How can a helical binder grip a surface of strands and loops where greasy side chains lie among charges and exposed backbone? It has to cover the nonpolar patches while finding partners for the polar groups it takes away from water. A site on a gliding motility protein from Prevotellaceae poses this problem to a 77-residue minibinder.

Target sequence: MRHLFILLLCLATFASCRHQPSAFAYRSTSVDGWEPGDTLHFHIDSIQESGNYMLTLGIRTSASTPYPFQTLWLVVQQKWYNPDTLRIDTVECRLTDEKGDIAGHGVSLYQFTQPFLTQHLQAGSSADFSIIHIMRREMLPGISSVGIKLQRQ

Starting binder: NDDPELQIIRLAILQARRGGLPPHLQKEFLEALERVQQPHSNPEEFRKAMDDLRRVMEKIRRFFDEEQDEDERERRQ

Every structure and binding outcome here is computed, not measured. Each candidate is made from, and compared with, the best design so far, called the parent. Residues belong to the binder unless marked as the target's.

## Positions 3, 7 and 10

What comes of threonine in place of Asp3, arginine in place of Gln7 and methionine in place of Arg10? Asp3 grazes the target, and Gln7 hydrogen-bonds to the backbone of target Pro36. Arg10 lies against target Pro36, Ile132 and Ile134 and bonds to target His133's backbone.

Predicted affinity decreases sharply, and no reliable pose emerges. Removing two side chains that bond to backbone is a plausible cause.

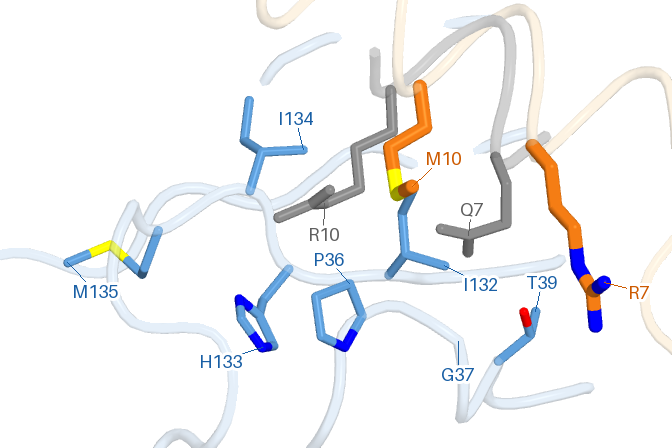
Met10 and Arg7 (orange) replace the old side chains (gray) near target Pro36 and Ile132 (blue). These views use one predicted model apiece and draw its polar contacts as dashes; the text goes by what most predictions agree on, which may be fewer bonds.

## Positions 6 and 53

How about aspartate in place of Leu6 and lysine in place of Leu53? Leu6, on helix 1, rests on target Gln77 and Ile132, while Leu53 brushes target Leu86.

The decrease in predicted affinity is large, leaving no dependable pose. Burying charge in nonpolar contacts is probably costly.

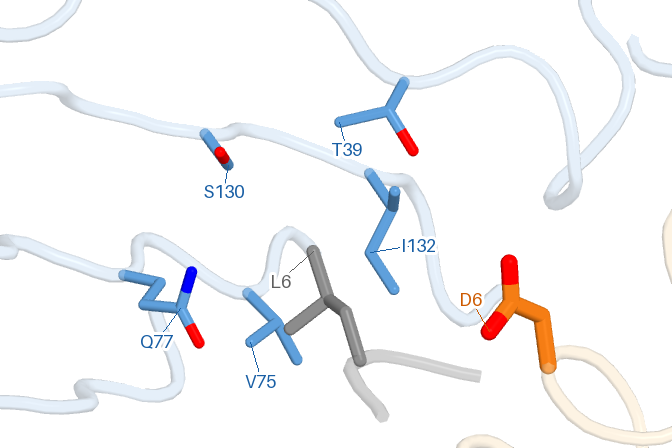
Asp6 is overlaid on the parent's pose near target Gln77 and Ile132.

## Positions 29, 37 and 58

What follows from leucine in place of Phe29, lysine in place of Gln37 and alanine in place of Glu58? Only Gln37, on helix 2, has steady contacts, touching target Arg87 and bonding to target Ile88's backbone.

Predicted affinity increases, and all three mutations carry forward. Lys37 hydrogen-bonds to target Thr90, and Arg10 gains a salt bridge with target Glu138. Both links may help, though no single mutation can be credited.

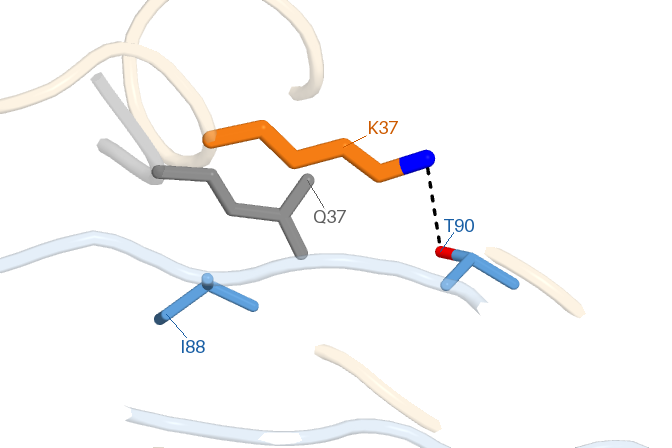
Lys37 appears near target Ile88 and Thr90, with the old binder overlaid on the new pose.

## Positions 17 and 37

What happens with glutamine in place of Arg17, which lies against target Trp73, and arginine in place of Lys37, the partner of target Thr90?

Predicted affinity decreases. Gln17 loses the tryptophan contact and Arg37 the hydrogen bond. Glutamine may be too short, and arginine's broad tip may fit poorly despite keeping the charge.

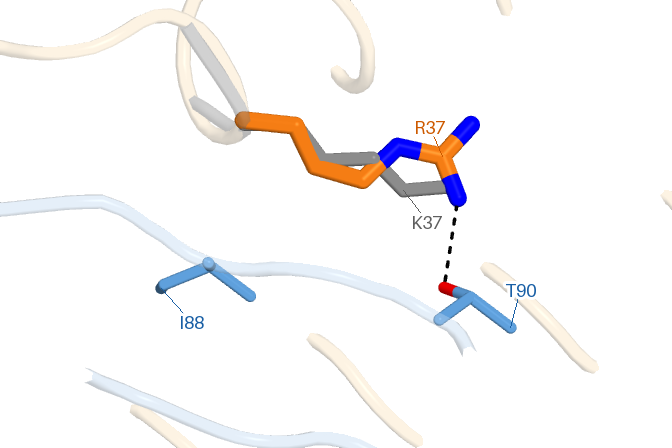
Arg37 replaces lysine near target Ile88 and Thr90.

## Positions 3 and 69

Does glutamate in place of both Asp3 and Asp69 matter? Asp3 skims target Thr39 and Ser130; Asp69 has no steady contact.

Predicted affinity holds about level, so the parent stays. Glu3 meets target Thr39 and His41 and bonds to target Ser130, but these added contacts bring no evident benefit.

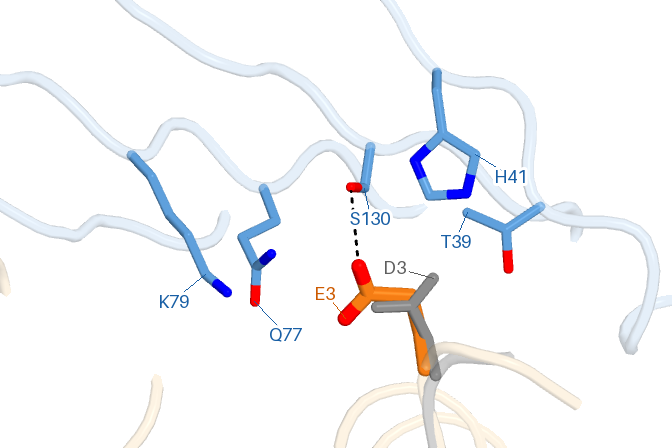
Glu3 replaces aspartate near target Thr39, His41 and Ser130.

## Positions 5 and 7

What about phenylalanine in place of Glu5, which has no lasting contact, and glutamate in place of Gln7, which bonds to target Pro36?

Predicted affinity decreases steeply. Neither new residue engages the target, although Asn1 and Asp3 gain hydrogen bonds. A likely reason is that glutamate cannot donate a hydrogen bond to proline's carbonyl.

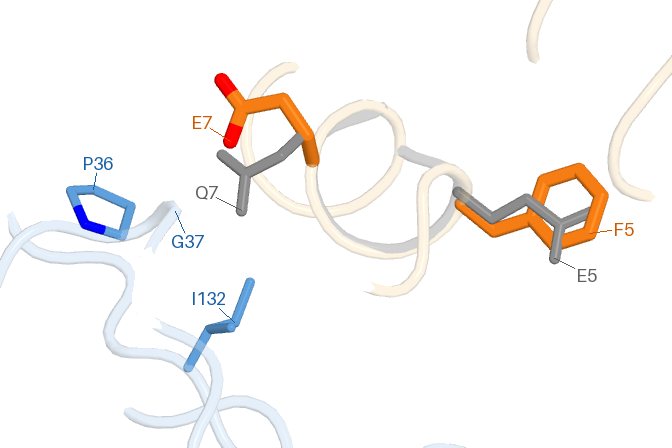
Glu7 and Phe5 are shown with target Pro36, Gly37 and Ile132.

## Positions 2, 6 and 14

How does a candidate fare with alanine in place of Asp2, arginine in place of Leu6 and phenylalanine in place of Leu14? Asp2 bonds to target Thr39 and His41, Leu6 meets target Gln77 and Ile132, and Leu14 touches target Arg136.

It suffers a large decrease in predicted affinity and cannot be placed reliably. Arginine probably misfits the space at position 6, though the other mutations may contribute.

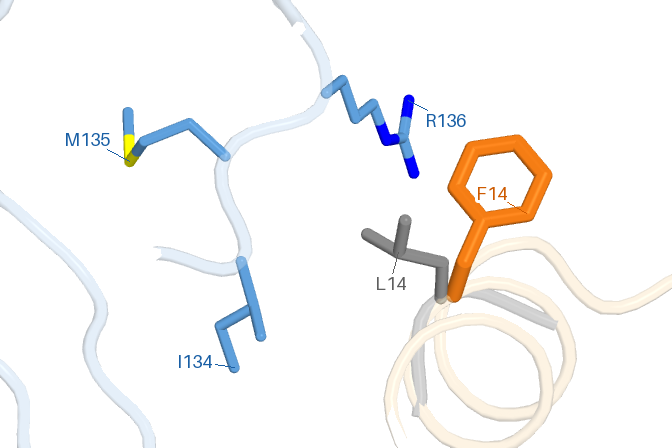
Phe14 is overlaid on the parent's pose near target Ile134 and Arg136.

## Positions 2 and 41

What results from valine in place of Asp2 and threonine in place of Ser41, both in loops? Asp2 bonds to target Thr39 and His41, while Ser41 grazes target Asp84 and Thr85.

Predicted affinity increases, making this candidate the parent. Val2 settles against target Gly37 and Thr41 against target Thr85. Together, the added packing may outweigh the lost hydrogen bonds.

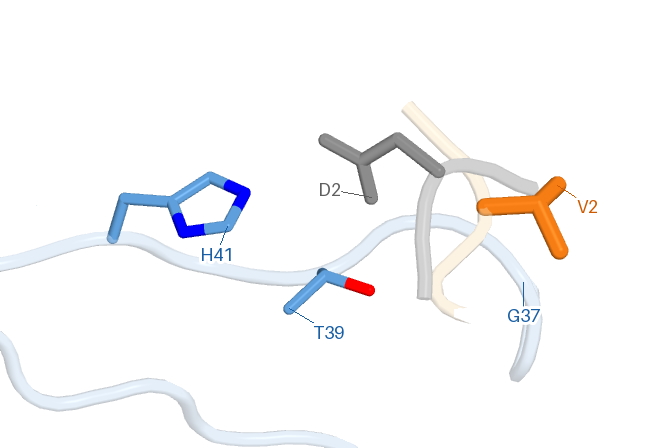
Val2 replaces aspartate near target Gly37, Thr39 and His41.

## Positions 1, 65 and 73

What of serine in place of Asn1, alanine in place of Asp65 and glutamate in place of Arg73? Only Asn1 has steady contacts, bonding to target Asp38, Thr39 and His41.

Predicted affinity is essentially unchanged, and the parent is kept. Ser1 retains a bond from its backbone to target Thr39, suggesting that asparagine's side-chain bonds are dispensable.

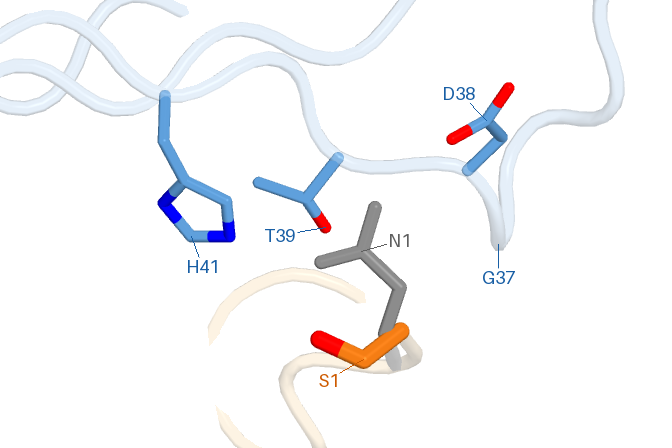
Ser1 replaces asparagine near target Asp38, Thr39 and His41.

## Positions 8, 15 and 73

What is the effect of valine in place of Ile8, tyrosine in place of Gln15 and glutamate in place of Arg73? None of the old residues steadily touches the target.

Predicted affinity scarcely moves, probably because the replacements also stay off the interface. None is retained.

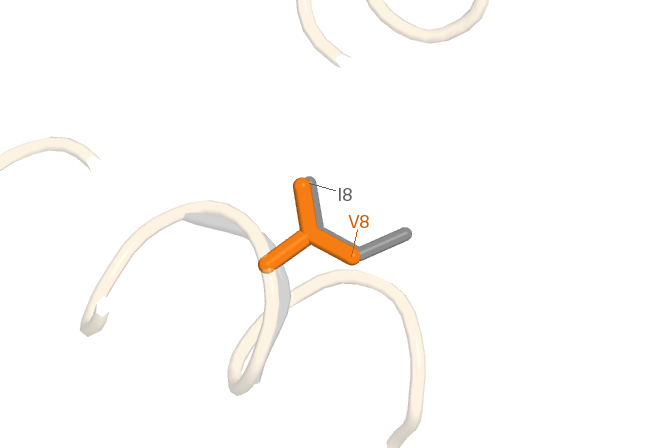
Val8 replaces isoleucine, with no target residue close enough to draw.

## Positions 1, 7 and 40

How about threonine in place of both Asn1 and Gln7, with methionine in place of His40? Asn1 bonds to target Asp38, Thr39 and His41, Gln7 to target Pro36, and His40 pairs backbones with target Leu86.

Predicted affinity decreases. Thr1 and Met40 keep backbone bonds, and Arg10 gains bonds to the backbone of target His133 and Met135. However, Thr7 loses target Pro36 and Lys37 slips off target Ile88, which may explain the result.

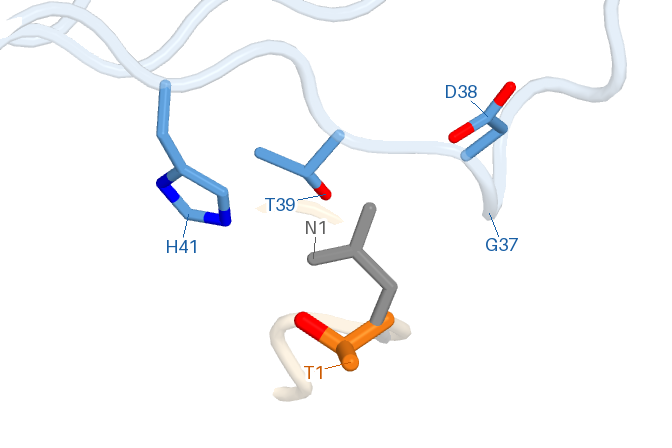
Thr1 replaces asparagine near target Asp38, Thr39 and His41.

## Positions 7 and 46

What happens with asparagine in place of Gln7, the partner of target Pro36, and methionine in place of Phe46, which covers target Leu86 and Ile88 from helix 3?

A large decrease in predicted affinity follows. Asn7 has no steady contact, and Met46 keeps only target Leu86. The shorter amide probably cannot reach, and losing the ring may add to the cost.

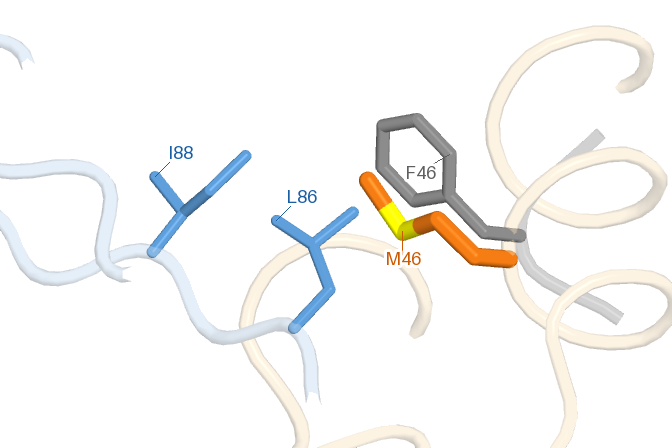
Met46 replaces phenylalanine near target Leu86 and Ile88.

## Positions 7, 9 and 37

What comes of valine in place of Gln7, methionine in place of Ile9 and arginine in place of Lys37? Gln7 bonds to target Pro36, Ile9 brushes target Ile88, and Lys37 engages target Ile88 and Thr90.

Predicted affinity decreases greatly. Met9 now presses on target Ile88, and Leu6 and Arg10 gain contacts. That apparently cannot offset the lost bonds at positions 7 and 37, together with Val2's lost packing.

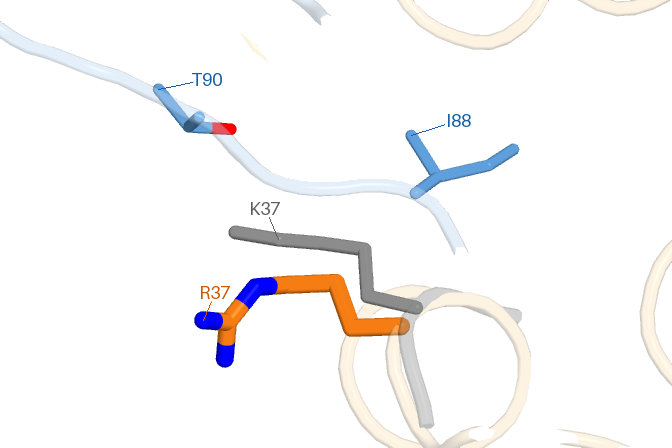
Arg37 stands in for lysine beside target Ile88 and Thr90.

## Positions 1, 6 and 9

What about alanine in place of both Asn1 and Ile9, with valine in place of Leu6? Asn1 bonds around target Thr39, Ile9 grazes target Ile88, and Leu6 rests on target Gln77 and Ile132.

Predicted affinity decreases sharply, with no trustworthy pose. Smaller side chains may leave gaps beneath helix 1.

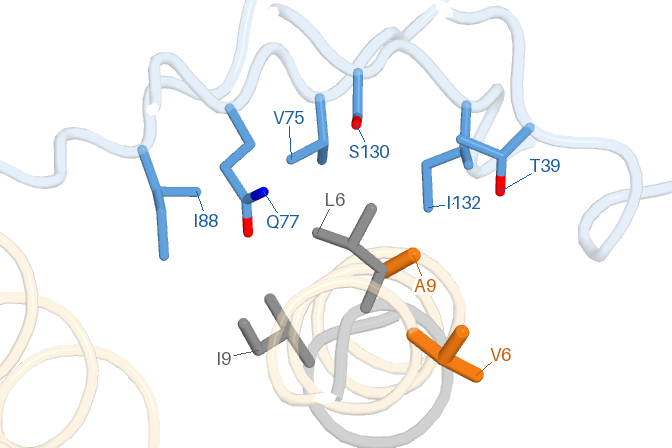
Val6 and Ala9 are shown with target Gln77, Ile88 and Ile132.

## Positions 1, 6 and 17

What follows from aspartate in place of Asn1, phenylalanine in place of Leu6 and lysine in place of Arg17? Asn1 bonds around target Thr39, Leu6 meets target Gln77 and Ile132, and Arg17 lies on target Trp73.

The decrease in predicted affinity is large. Phe6 adds contacts with target Thr39 and Ser130, but Asp1 and Lys17 only skim the surface, and Val2 leaves target Gly37. The ring may displace the binder's first residues, and target Asp38 may repel Asp1.

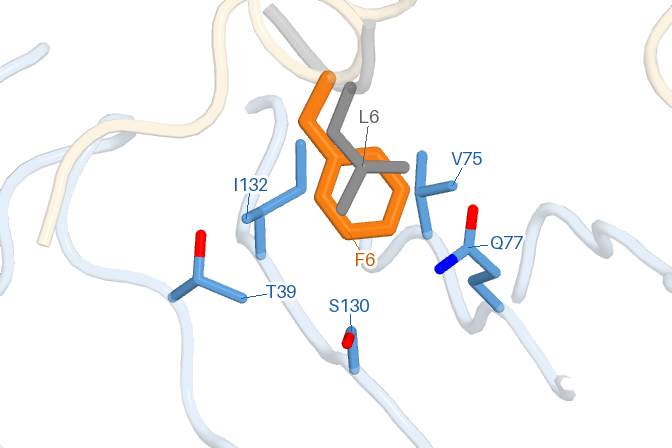
Phe6 replaces leucine near target Thr39, Gln77, Ser130 and Ile132.

## Positions 20 and 73

Do lysine in place of Gly20 and glutamate in place of Arg73 matter? Neither old residue has a lasting target contact.

Predicted affinity stays about the same, and the parent stands. The new charges also lack steady target partners, which likely explains this.

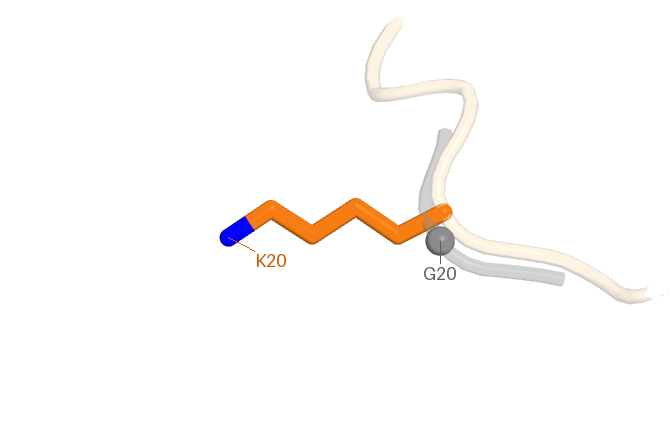
Lys20 replaces glycine, with no target residue near enough to show.

## Positions 6 and 13

What results from arginine in place of Leu6, which meets target Gln77 and Ile132, and methionine in place of Ile13, which touches target Ile134?

Predicted affinity decreases steeply, and the pose becomes uncertain. A long, charged side chain again seems unsuited to position 6, though Met13 may share responsibility.

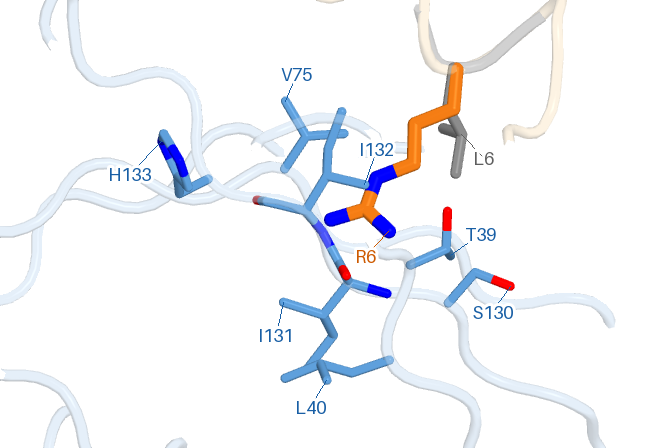
Arg6 is overlaid on the parent's pose near target Val75 and Ile132.

## What does this target want?

The best design overall is the candidate that introduces Val2 and Thr41, inheriting Leu29, Lys37 and Ala58. Its interface is predicted with confidence.

Final binder: NVDPELQIIRLAILQARRGGLPPHLQKELLEALERVKQPHTNPEEFRKAMDDLRRVMAKIRRFFDEEQDEDERERRQ

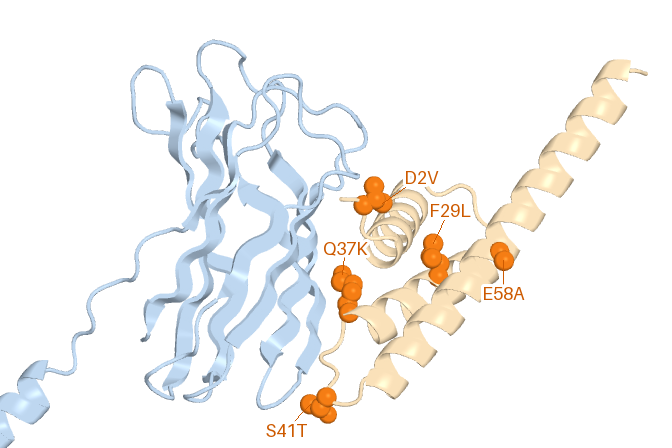
The final complex shows the target in pale blue, the binder in pale orange and the changed side chains as orange spheres.

The predictions favor a medium-sized nonpolar leucine at position 6, against target Gln77 and Ile132, and a hydrogen-bond donor with glutamine's reach at position 7, for target Pro36. Further along helix 1, the model has Arg10 pairing with target Glu138, while Ile13, Leu14 and Arg17 cover target Ile134, Arg136 and Trp73, respectively.

Along target residues 85 to 90, the favored design offers lysine at 37, a backbone bond at 40, threonine at 41 and an aromatic ring at 46. Valine at 2 adds packing on target Gly37. Position 1 tolerates serine, and several positions off the interface accept changes.

The predictions argue against charge or altered size at 6, glutamate or shorter side chains at 7, and arginine at 37. Because every candidate combines mutations, these preferences remain inferences, best supported at positions 6 and 7.